# Design review: a nanobody against an HTH arsR-type domain protein

The starting design is a 117-residue nanobody (VHH) modelled against an HTH arsR-type domain-containing protein, whose sequence here may be a single domain.

Target: MTTATQPSKAASDDACCSTASEGGLSEEAAEQVASLLKALADPVRLRLYSAIAARGEEVCVCDIPDVGVAQPTVSHHLRKLRDAGLVDCERRGTWVYYWAVPEALNAARDFMSGNAPGA

Starting nanobody: QVQLAESGGGLVQPGGSLRLSCSASGGIDYFTVMGWYRQAPGKQRELVASIIMAETGITNYADSVKGRFTISRDNVEKRVYLEMNNLKPEDTAVYYCNAKRPRRDYWGQGTQVTVSS

The predicted pose of the binder on its target:
Amino acid sequence: MTTATQPSKAASDDACCSTASEGGLSEEAAEQVASLLKALADPVRLRLYSAIAARGEEVCVCDIPDVGVAQPTVSHHLRKLRDAGLVDCERRGTWVYYWAVPEALNAARDFMSGNAPGA
Amino acid sequence: QVQLAESGGGLVQPGGSLRLSCSASGGIDYFTVMGWYRQAPGKQRELVASIIMAETGITNYADSVKGRFTISRDNVEKRVYLEMNNLKPEDTAVYYCNAKRPRRDYWGQGTQVTVSS
Repeated sequence: MTTATQPSKAASDDACCSTASEGGLSEEAAEQVASLLKALADPVRLRLYSAIAARGEEVCVCDIPDVGVAQPTVSHHLRKLRDAGLVDCERRGTWVYYWAVPEALNAARDFMSGNAPGA
Repeated sequence: QVQLAESGGGLVQPGGSLRLSCSASGGIDYFTVMGWYRQAPGKQRELVASIIMAETGITNYADSVKGRFTISRDNVEKRVYLEMNNLKPEDTAVYYCNAKRPRRDYWGQGTQVTVSS
């Protein structure tokens, strides 16, 4: 809100010294993009995400390729991906099925390509 | 089987505000992504806003509505809302609730929003 008075003054008016939300990512957008990047900033999680996304549809946890770590560690990483919104899952009887959520990456993809800095 | 119900549309003056609401039979926890699309006469249906139903609640907006519209979810009421502020005549359209699973899109019947003086 630009209720501050003088257009040429910088001190109490945001017009001269715009906040980061005007010249870059908003606080909310930065938190969202950072959360996504943190979730993918791990080689195991990158391999798991890419394997799930490559299926183009649902995949049973039993069909996710071996990425060289023990099953409790796989479950931990899948939970981190799910918490970040990059994958989702549903238990169906004995098995859990996973799928990628490509919409979750839109803001991060746009940020890295320079197309939507204030997203 | 799954039915989405919109509410909150209507006639409003330019600069006014409306809040759309969407619910689903059986609740909203089933869906991966929910959101709002709109279609003006003679135009294609376009995305307005979406929210990832995961814990983070990641949101996306069309450029034309950024800063004016806000999408949110209410886990207690099991609803998704679209707060529309500073409405303009070009926002006039039928607004549709949308809900997604991997191989399925679900659509509401639409609610009319008219911005006119």

Numbering runs sequentially along each chain and follows no antibody scheme. The structures and binding effects described here may be plausible, but all are computed and none is measured.

In CDR1, T32 hydrogen-bonds to target strand residues D88 and W99 and rests against target V101, while V33 meets target E103. In CDR2, I52 lies against target V101, E103 and A104, T56 touches target A84, and E55 sits near the like-charged target D83. Framework residue N60 contacts target N106. In CDR3, R101 forms a salt bridge with target E90, close to target R92, and both R101 and P102 lean on target W99.

Each mutant is compared with the reference, the best design up to that point, which is initially the starting design. Headings name the nanobody's residues.

## A54→Y

A54, in CDR2, only grazes target R82 and G85. With tyrosine here, predicted binding is weaker. The mutant has no reliable placement on the target, so its contacts cannot be read. A large ring may simply not fit where a methyl group does.

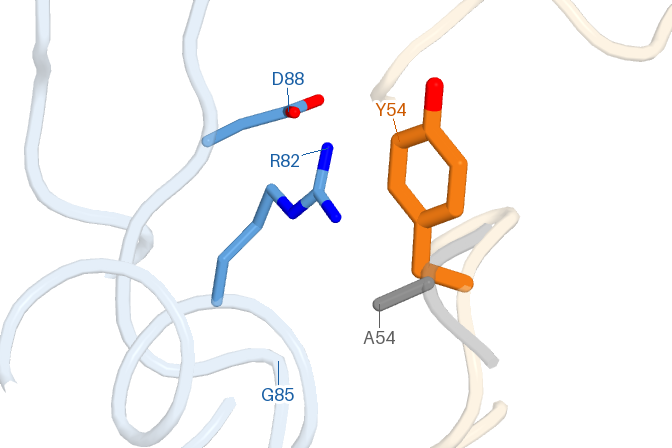
A54→Y near target R82, G85 and D88, with the old side chain in gray, the new one in orange and target residues in blue. Throughout, dashed lines are the polar contacts of just the one model drawn; the discussion ignores those that don't recur across predictions.

## I58→L

I58, also in CDR2, makes faint contact with target Q32, L36, A84 and A104. Leucine leaves the prediction essentially unchanged, and the reference keeps isoleucine. The new side chain settles against target Q32 and L36, but this closer contact from a residue of the same size brings no evident benefit.

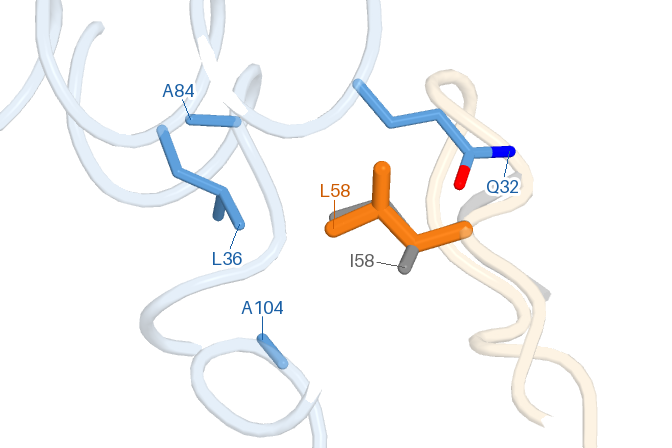
I58→L with target Q32, L36, A84 and A104.

## I52→L

I52 of CDR2 sits against target V101, E103 and A104. The change to leucine is computed to be unfavorable, and the pose becomes uncertain. Both residues are hydrophobic and equal in size, so shape probably matters: isoleucine branches next to the backbone, leucine one carbon farther out.

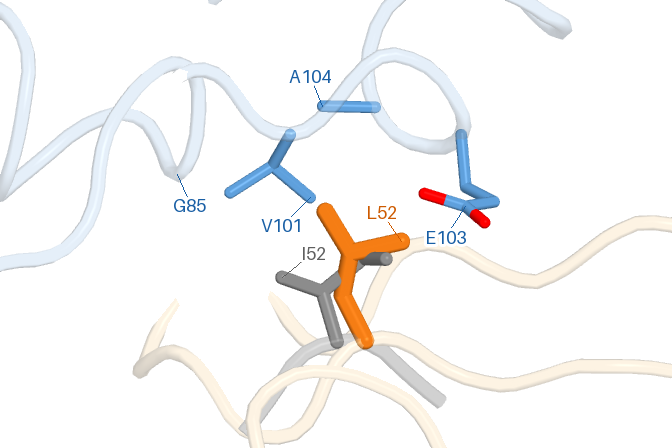
I52→L with target G85, V101, E103 and A104.

## V33→E

V33 in CDR1 rests against target E103. The glutamate mutant comes out behind in the prediction. No dependable pose emerges, but a likely cause is that a nonpolar contact is replaced by a negative charge beside an acidic target residue.

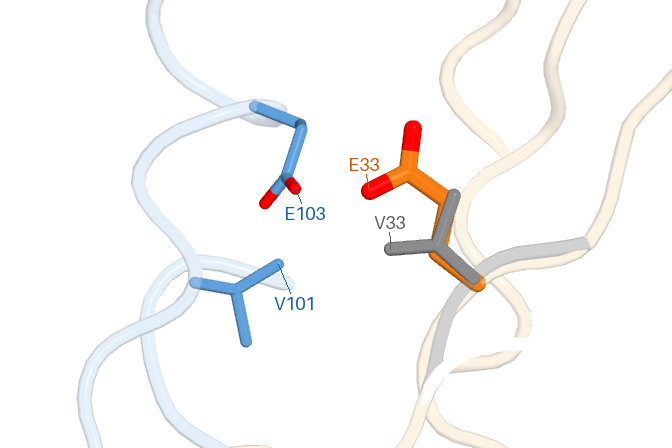
V33→E, laid onto the earlier design's pose, with target V101 and E103.

## T32→V

T32 in CDR1 hydrogen-bonds to target D88 and W99 and touches target V101. With valine, the modelled interaction gets weaker, and the nanobody cannot be placed with confidence. Valine has nearly the shape of threonine but carries a methyl in place of the hydroxyl, which points to lost hydrogen bonding as the cause.

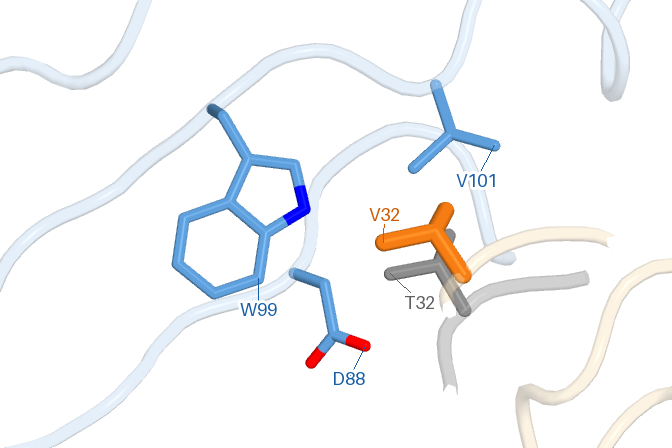
T32→V with target D88, W99 and V101.

## I52→P

This mutation puts proline in place of the isoleucine that contacts target V101, E103 and A104. Predicted binding is weaker, and the mutant lacks a trustworthy pose. Proline has less reach, removes a backbone NH and constrains the chain, so it could disturb both the contact and the conformation of CDR2.

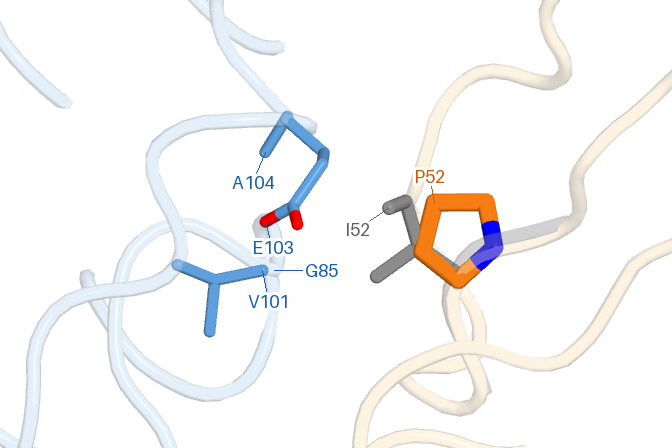
I52→P, laid onto the earlier design's pose, with target G85, V101, E103 and A104.

## T56→L

T56 in CDR2 touches target A84, on a helix. Leucine is computed to be favorable, and this mutant becomes the reference.

L56 keeps the contact with target A84 and extends to target S35 on another helix. Its backbone hydrogen-bonds to the backbone of target D83, and the nanobody's I52 gains contact with target G85. The longer nonpolar side chain appears to fill space that threonine leaves open, helping to seat the loop.

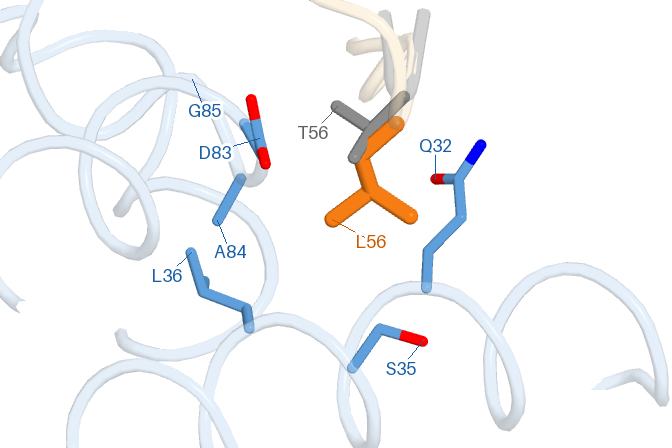
T56→L with target Q32, S35, L36, D83, A84 and G85.

## L56→F

L56 lies against target S35 and A84, with its backbone bonded to target D83. Phenylalanine makes the modelled interaction much weaker. The pose is no longer reliable, so the reason is inferred: the site seems to suit a medium aliphatic side chain, and a rigid ring may be too large or the wrong shape.

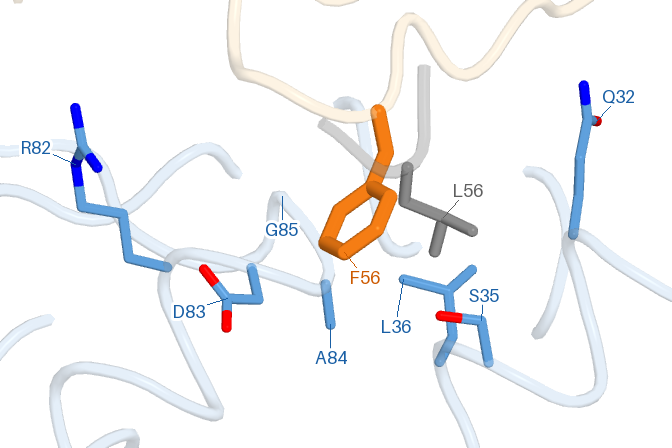
L56→F with target Q32, S35, L36, R82, D83, A84 and G85.

## G57→Y

G57 in CDR2 just brushes target Q32. The tyrosine mutant comes out far behind in the prediction and finds no convincing pose. Glycine can adopt backbone angles that other residues resist, so the loop may need it here, or there may be no room for a ring.

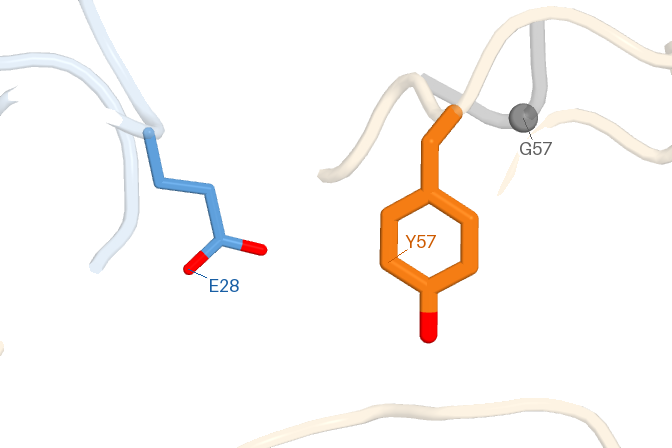
G57→Y with target E28.

## T32→V

Valine is now tried in the reference carrying L56, where T32 hydrogen-bonds to target D88 and W99 and lies against target D88 and V101. Predicted binding is much weaker, again without a dependable pose. The same direction of effect in both backgrounds supports a role for the threonine hydroxyl.

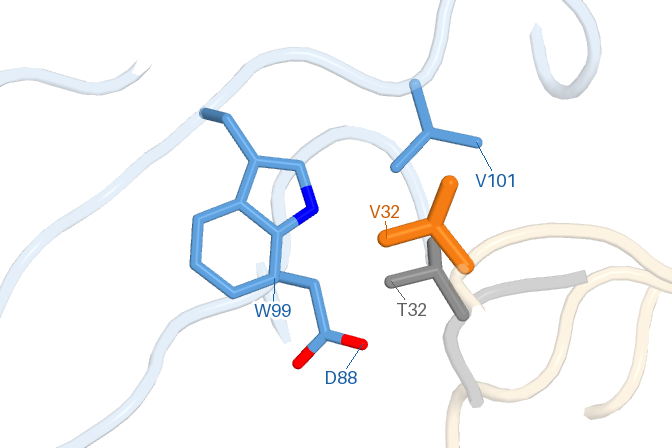
T32→V with target D88, W99 and V101.

## E55→Y

E55 in CDR2 sits close to target D83, an apparently repulsive pairing. Replacing it with tyrosine is computed to be strongly unfavorable, and the placement becomes uncertain. The known contacts do not explain this. Target R82 is nearby and might offset the charge, or the ring may crowd the loop.

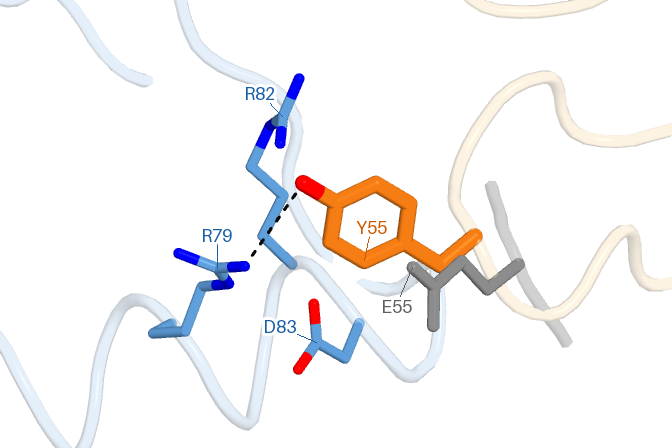
E55→Y with target R79, R82 and D83.

## I58→V

In the current reference, I58 rests against target Q32. With valine, the modelled interaction gets stronger, and the mutation is carried forward alongside L56.

V58 contacts target L36 instead, and the nanobody's L56 now reaches target L36 too. Removing one carbon may let the loop settle so that both side chains meet this hydrophobic residue. Leucine at 58 also touched target L36 without a gain, though in the earlier background, which suggests that smaller size matters more than that contact alone.

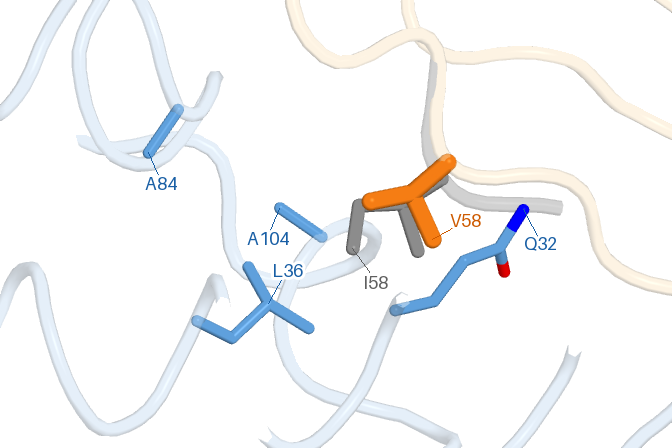
I58→V with target Q32, L36, A84 and A104.

## I52→T

I52 now spans target G85, V101, E103 and A104. Threonine makes predicted binding much weaker.

T52 still meets target E103 and A104 but loses target G85 and V101. The nanobody's L56 loses its backbone bond to target D83, and its T32 no longer lies snugly against target D88. A new bond from the backbone of its G57 to target Q32, and contact between its V58 and target A104, do not compensate. Taken with leucine and proline, this suggests that the site needs isoleucine's particular combination of branching, length and nonpolar character.

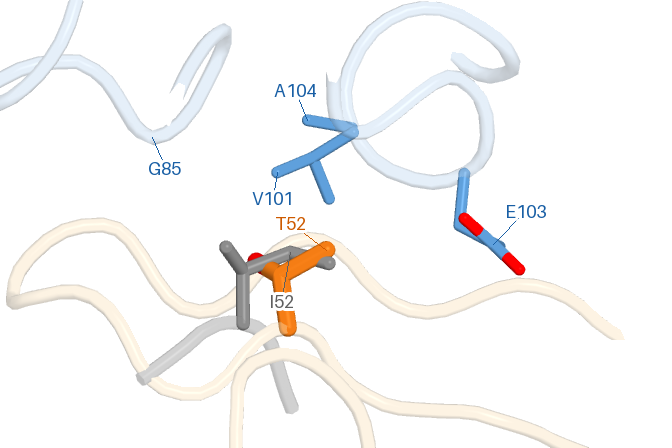
I52→T with target G85, V101, E103 and A104.

## P102→I

P102 in CDR3 lies against target E58 and W99. Isoleucine makes no real difference to the prediction, so proline stays.

I102 touches target W99 but not target E58. The nanobody's R103 gains a hydrogen bond to the backbone of target G56, its R101 moves away from target R92, and its I52 loses target V101. These changes may roughly cancel, and the proline ring itself seems dispensable.

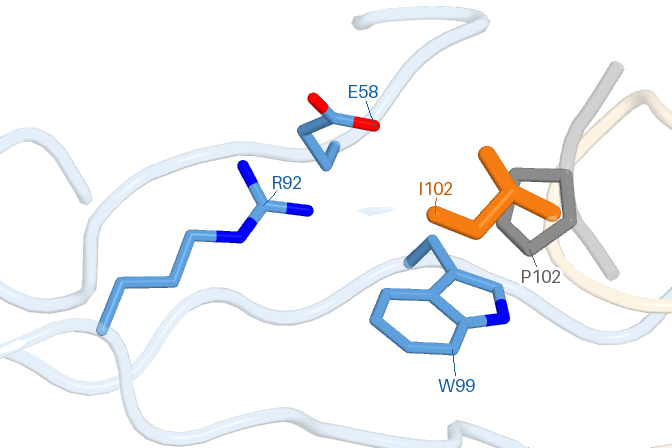
P102→I with target E58, R92 and W99.

## P102→Y

Tyrosine replaces the same proline, which contacts target E58 and W99. This mutant comes out ahead in the prediction and becomes the reference.

Y102 lies across target E57, E58 and W99 and hydrogen-bonds to the backbone of target E58. The neighbouring R101 adds a salt bridge with target D88 and a hydrogen bond to the backbone of target C89, while leaving target R92. The nanobody's R103 bonds to the backbone of target G56. In exchange, its T32 loses the bond to target W99, and its I52 loses target V101.

The R103 bond and the move away from target R92 also occur with isoleucine, so they are unlikely to explain the gain alone. More probably, tyrosine's broad ring and hydrogen bonding join the target's loop and strand surfaces, leaving R101 better placed.

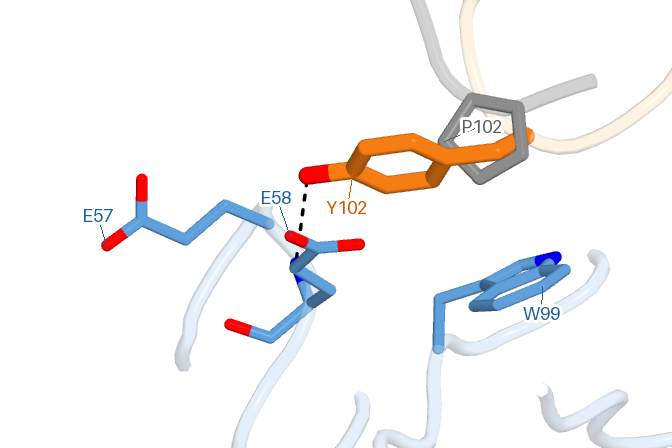
P102→Y with target E57, E58 and W99.

## Y102→K

Y102 covers target E57, E58 and W99 and bonds to the backbone of target E58. With lysine, the modelled interaction gets weaker.

K102 forms salt bridges with target E58 and E90 and still touches target W99, but it comes near the positive target R92. The nanobody's R101 loses its salt bridge with target D88, and its N60 loses a hydrogen bond to the backbone of target E103. The new charge pairs apparently do not repay these losses and that of the ring.

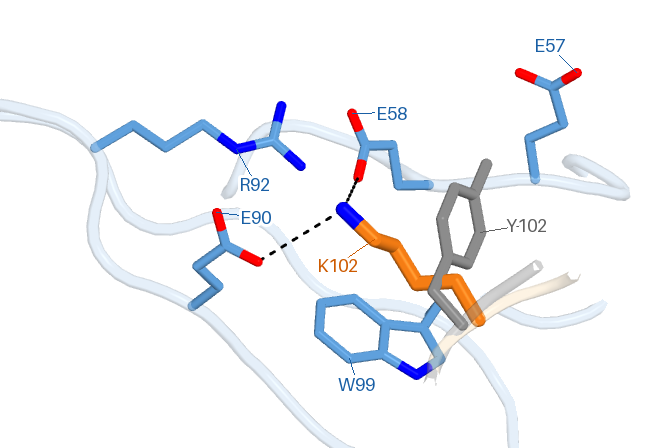
Y102→K with target E57, E58, E90, R92 and W99.

## Y102→R

Arginine takes the place of the tyrosine lying on target E57, E58 and W99. The mutation is computed to be unfavorable.

R102 pairs with target E58 and keeps contact with target W99, but it too approaches target R92. The nanobody's R101 and N60 lose the same bonds as with lysine. Although this patch is acidic, both mutants suggest that it suits a neutral aromatic residue better than another positive charge.

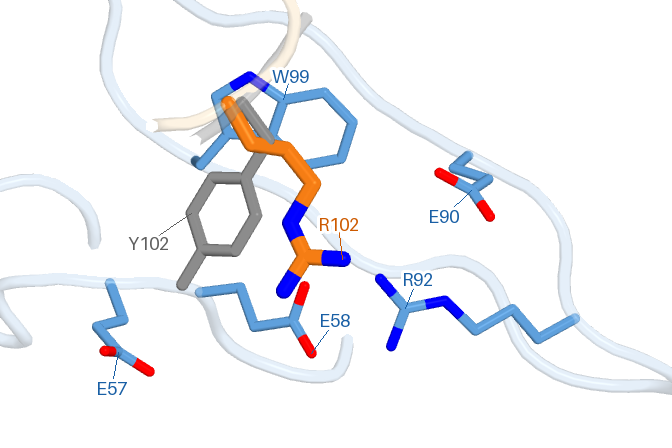
Y102→R with target E57, E58, E90, R92 and W99.

## Y102→G

Glycine removes the side chain that contacts target E57, E58 and W99. Predicted binding is much weaker.

G102 retains only a glancing contact with target W99, and the nanobody's E55 loses its close fit against target D83. Every other residue tried at 102 makes a real contact with the tryptophan, so leaving it uncovered is a likely cost. Added loop flexibility may contribute.

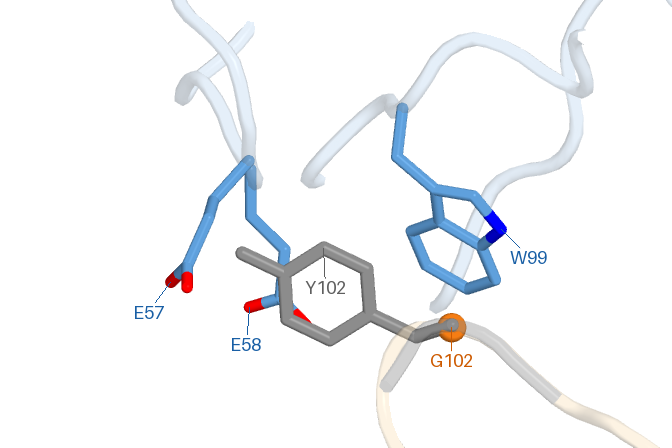
Y102→G with target E57, E58 and W99.

## T59→L

T59 in CDR2 hydrogen-bonds to target Q32 through both its backbone and its side chain. The leucine mutant comes out level in the prediction, and the reference keeps threonine. L59 preserves the backbone bond but cannot make the side-chain one, which suggests that this hydroxyl contributes little, unlike that of T32.

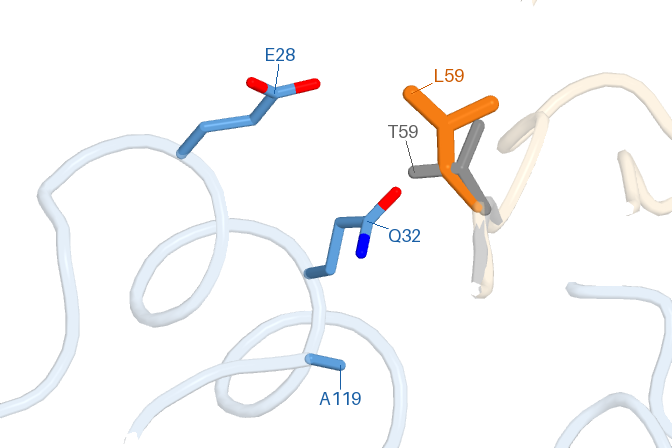
T59→L with target E28, Q32 and A119.

## T56→L/I58→V/P102→Y

The best design overall carries T56→L/I58→V/P102→Y. Its predicted binding is much stronger than that of the starting design, and its interface is modelled with confidence.

Final nanobody: QVQLAESGGGLVQPGGSLRLSCSASGGIDYFTVMGWYRQAPGKQRELVASIIMAELGVTNYADSVKGRFTISRDNVEKRVYLEMNNLKPEDTAVYYCNAKRYRRDYWGQGTQVTVSS

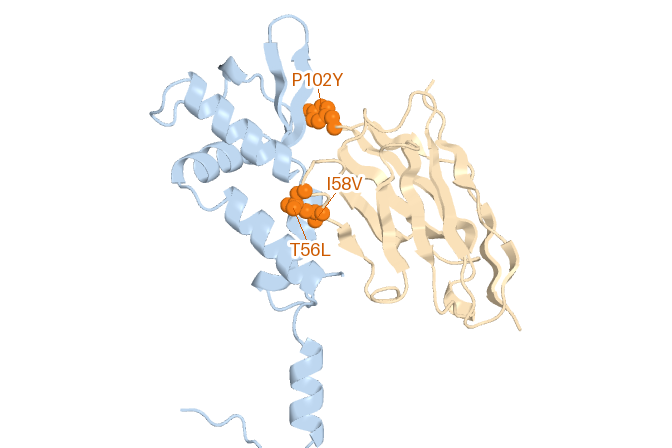
The whole final complex, with the target in pale blue, the nanobody in pale orange and the side chains that differ from the start as orange spheres.

## What this target wants from a binder

On the target's helices, the predictions favor closely fitted aliphatic side chains from CDR2. They prefer isoleucine at 52 against target G85, E103 and A104, leucine at 56 against target S35, L36 and A84, and valine at 58 against target L36. Backbone bonds from the nanobody's E55 and L56 to target D83, and from its T59 to target Q32, accompany this fit.

On the strands and the adjoining loop, the predictions favor threonine at 32, whose hydroxyl can bond to target D88, and tyrosine at 102, covering target E57, E58 and W99. The nanobody's R101 pairs with target D88 and E90, and its R103 bonds to the backbone of target G56, though neither arginine is tested by mutation.

The predictions disfavor aromatic rings at nanobody positions 54 through 57, glutamate at 33, valine at 32, and leucine, proline or threonine at 52. At 102, they argue against trading tyrosine for a positive charge and, more strongly, against glycine. Position 59 appears tolerant, at least of leucine.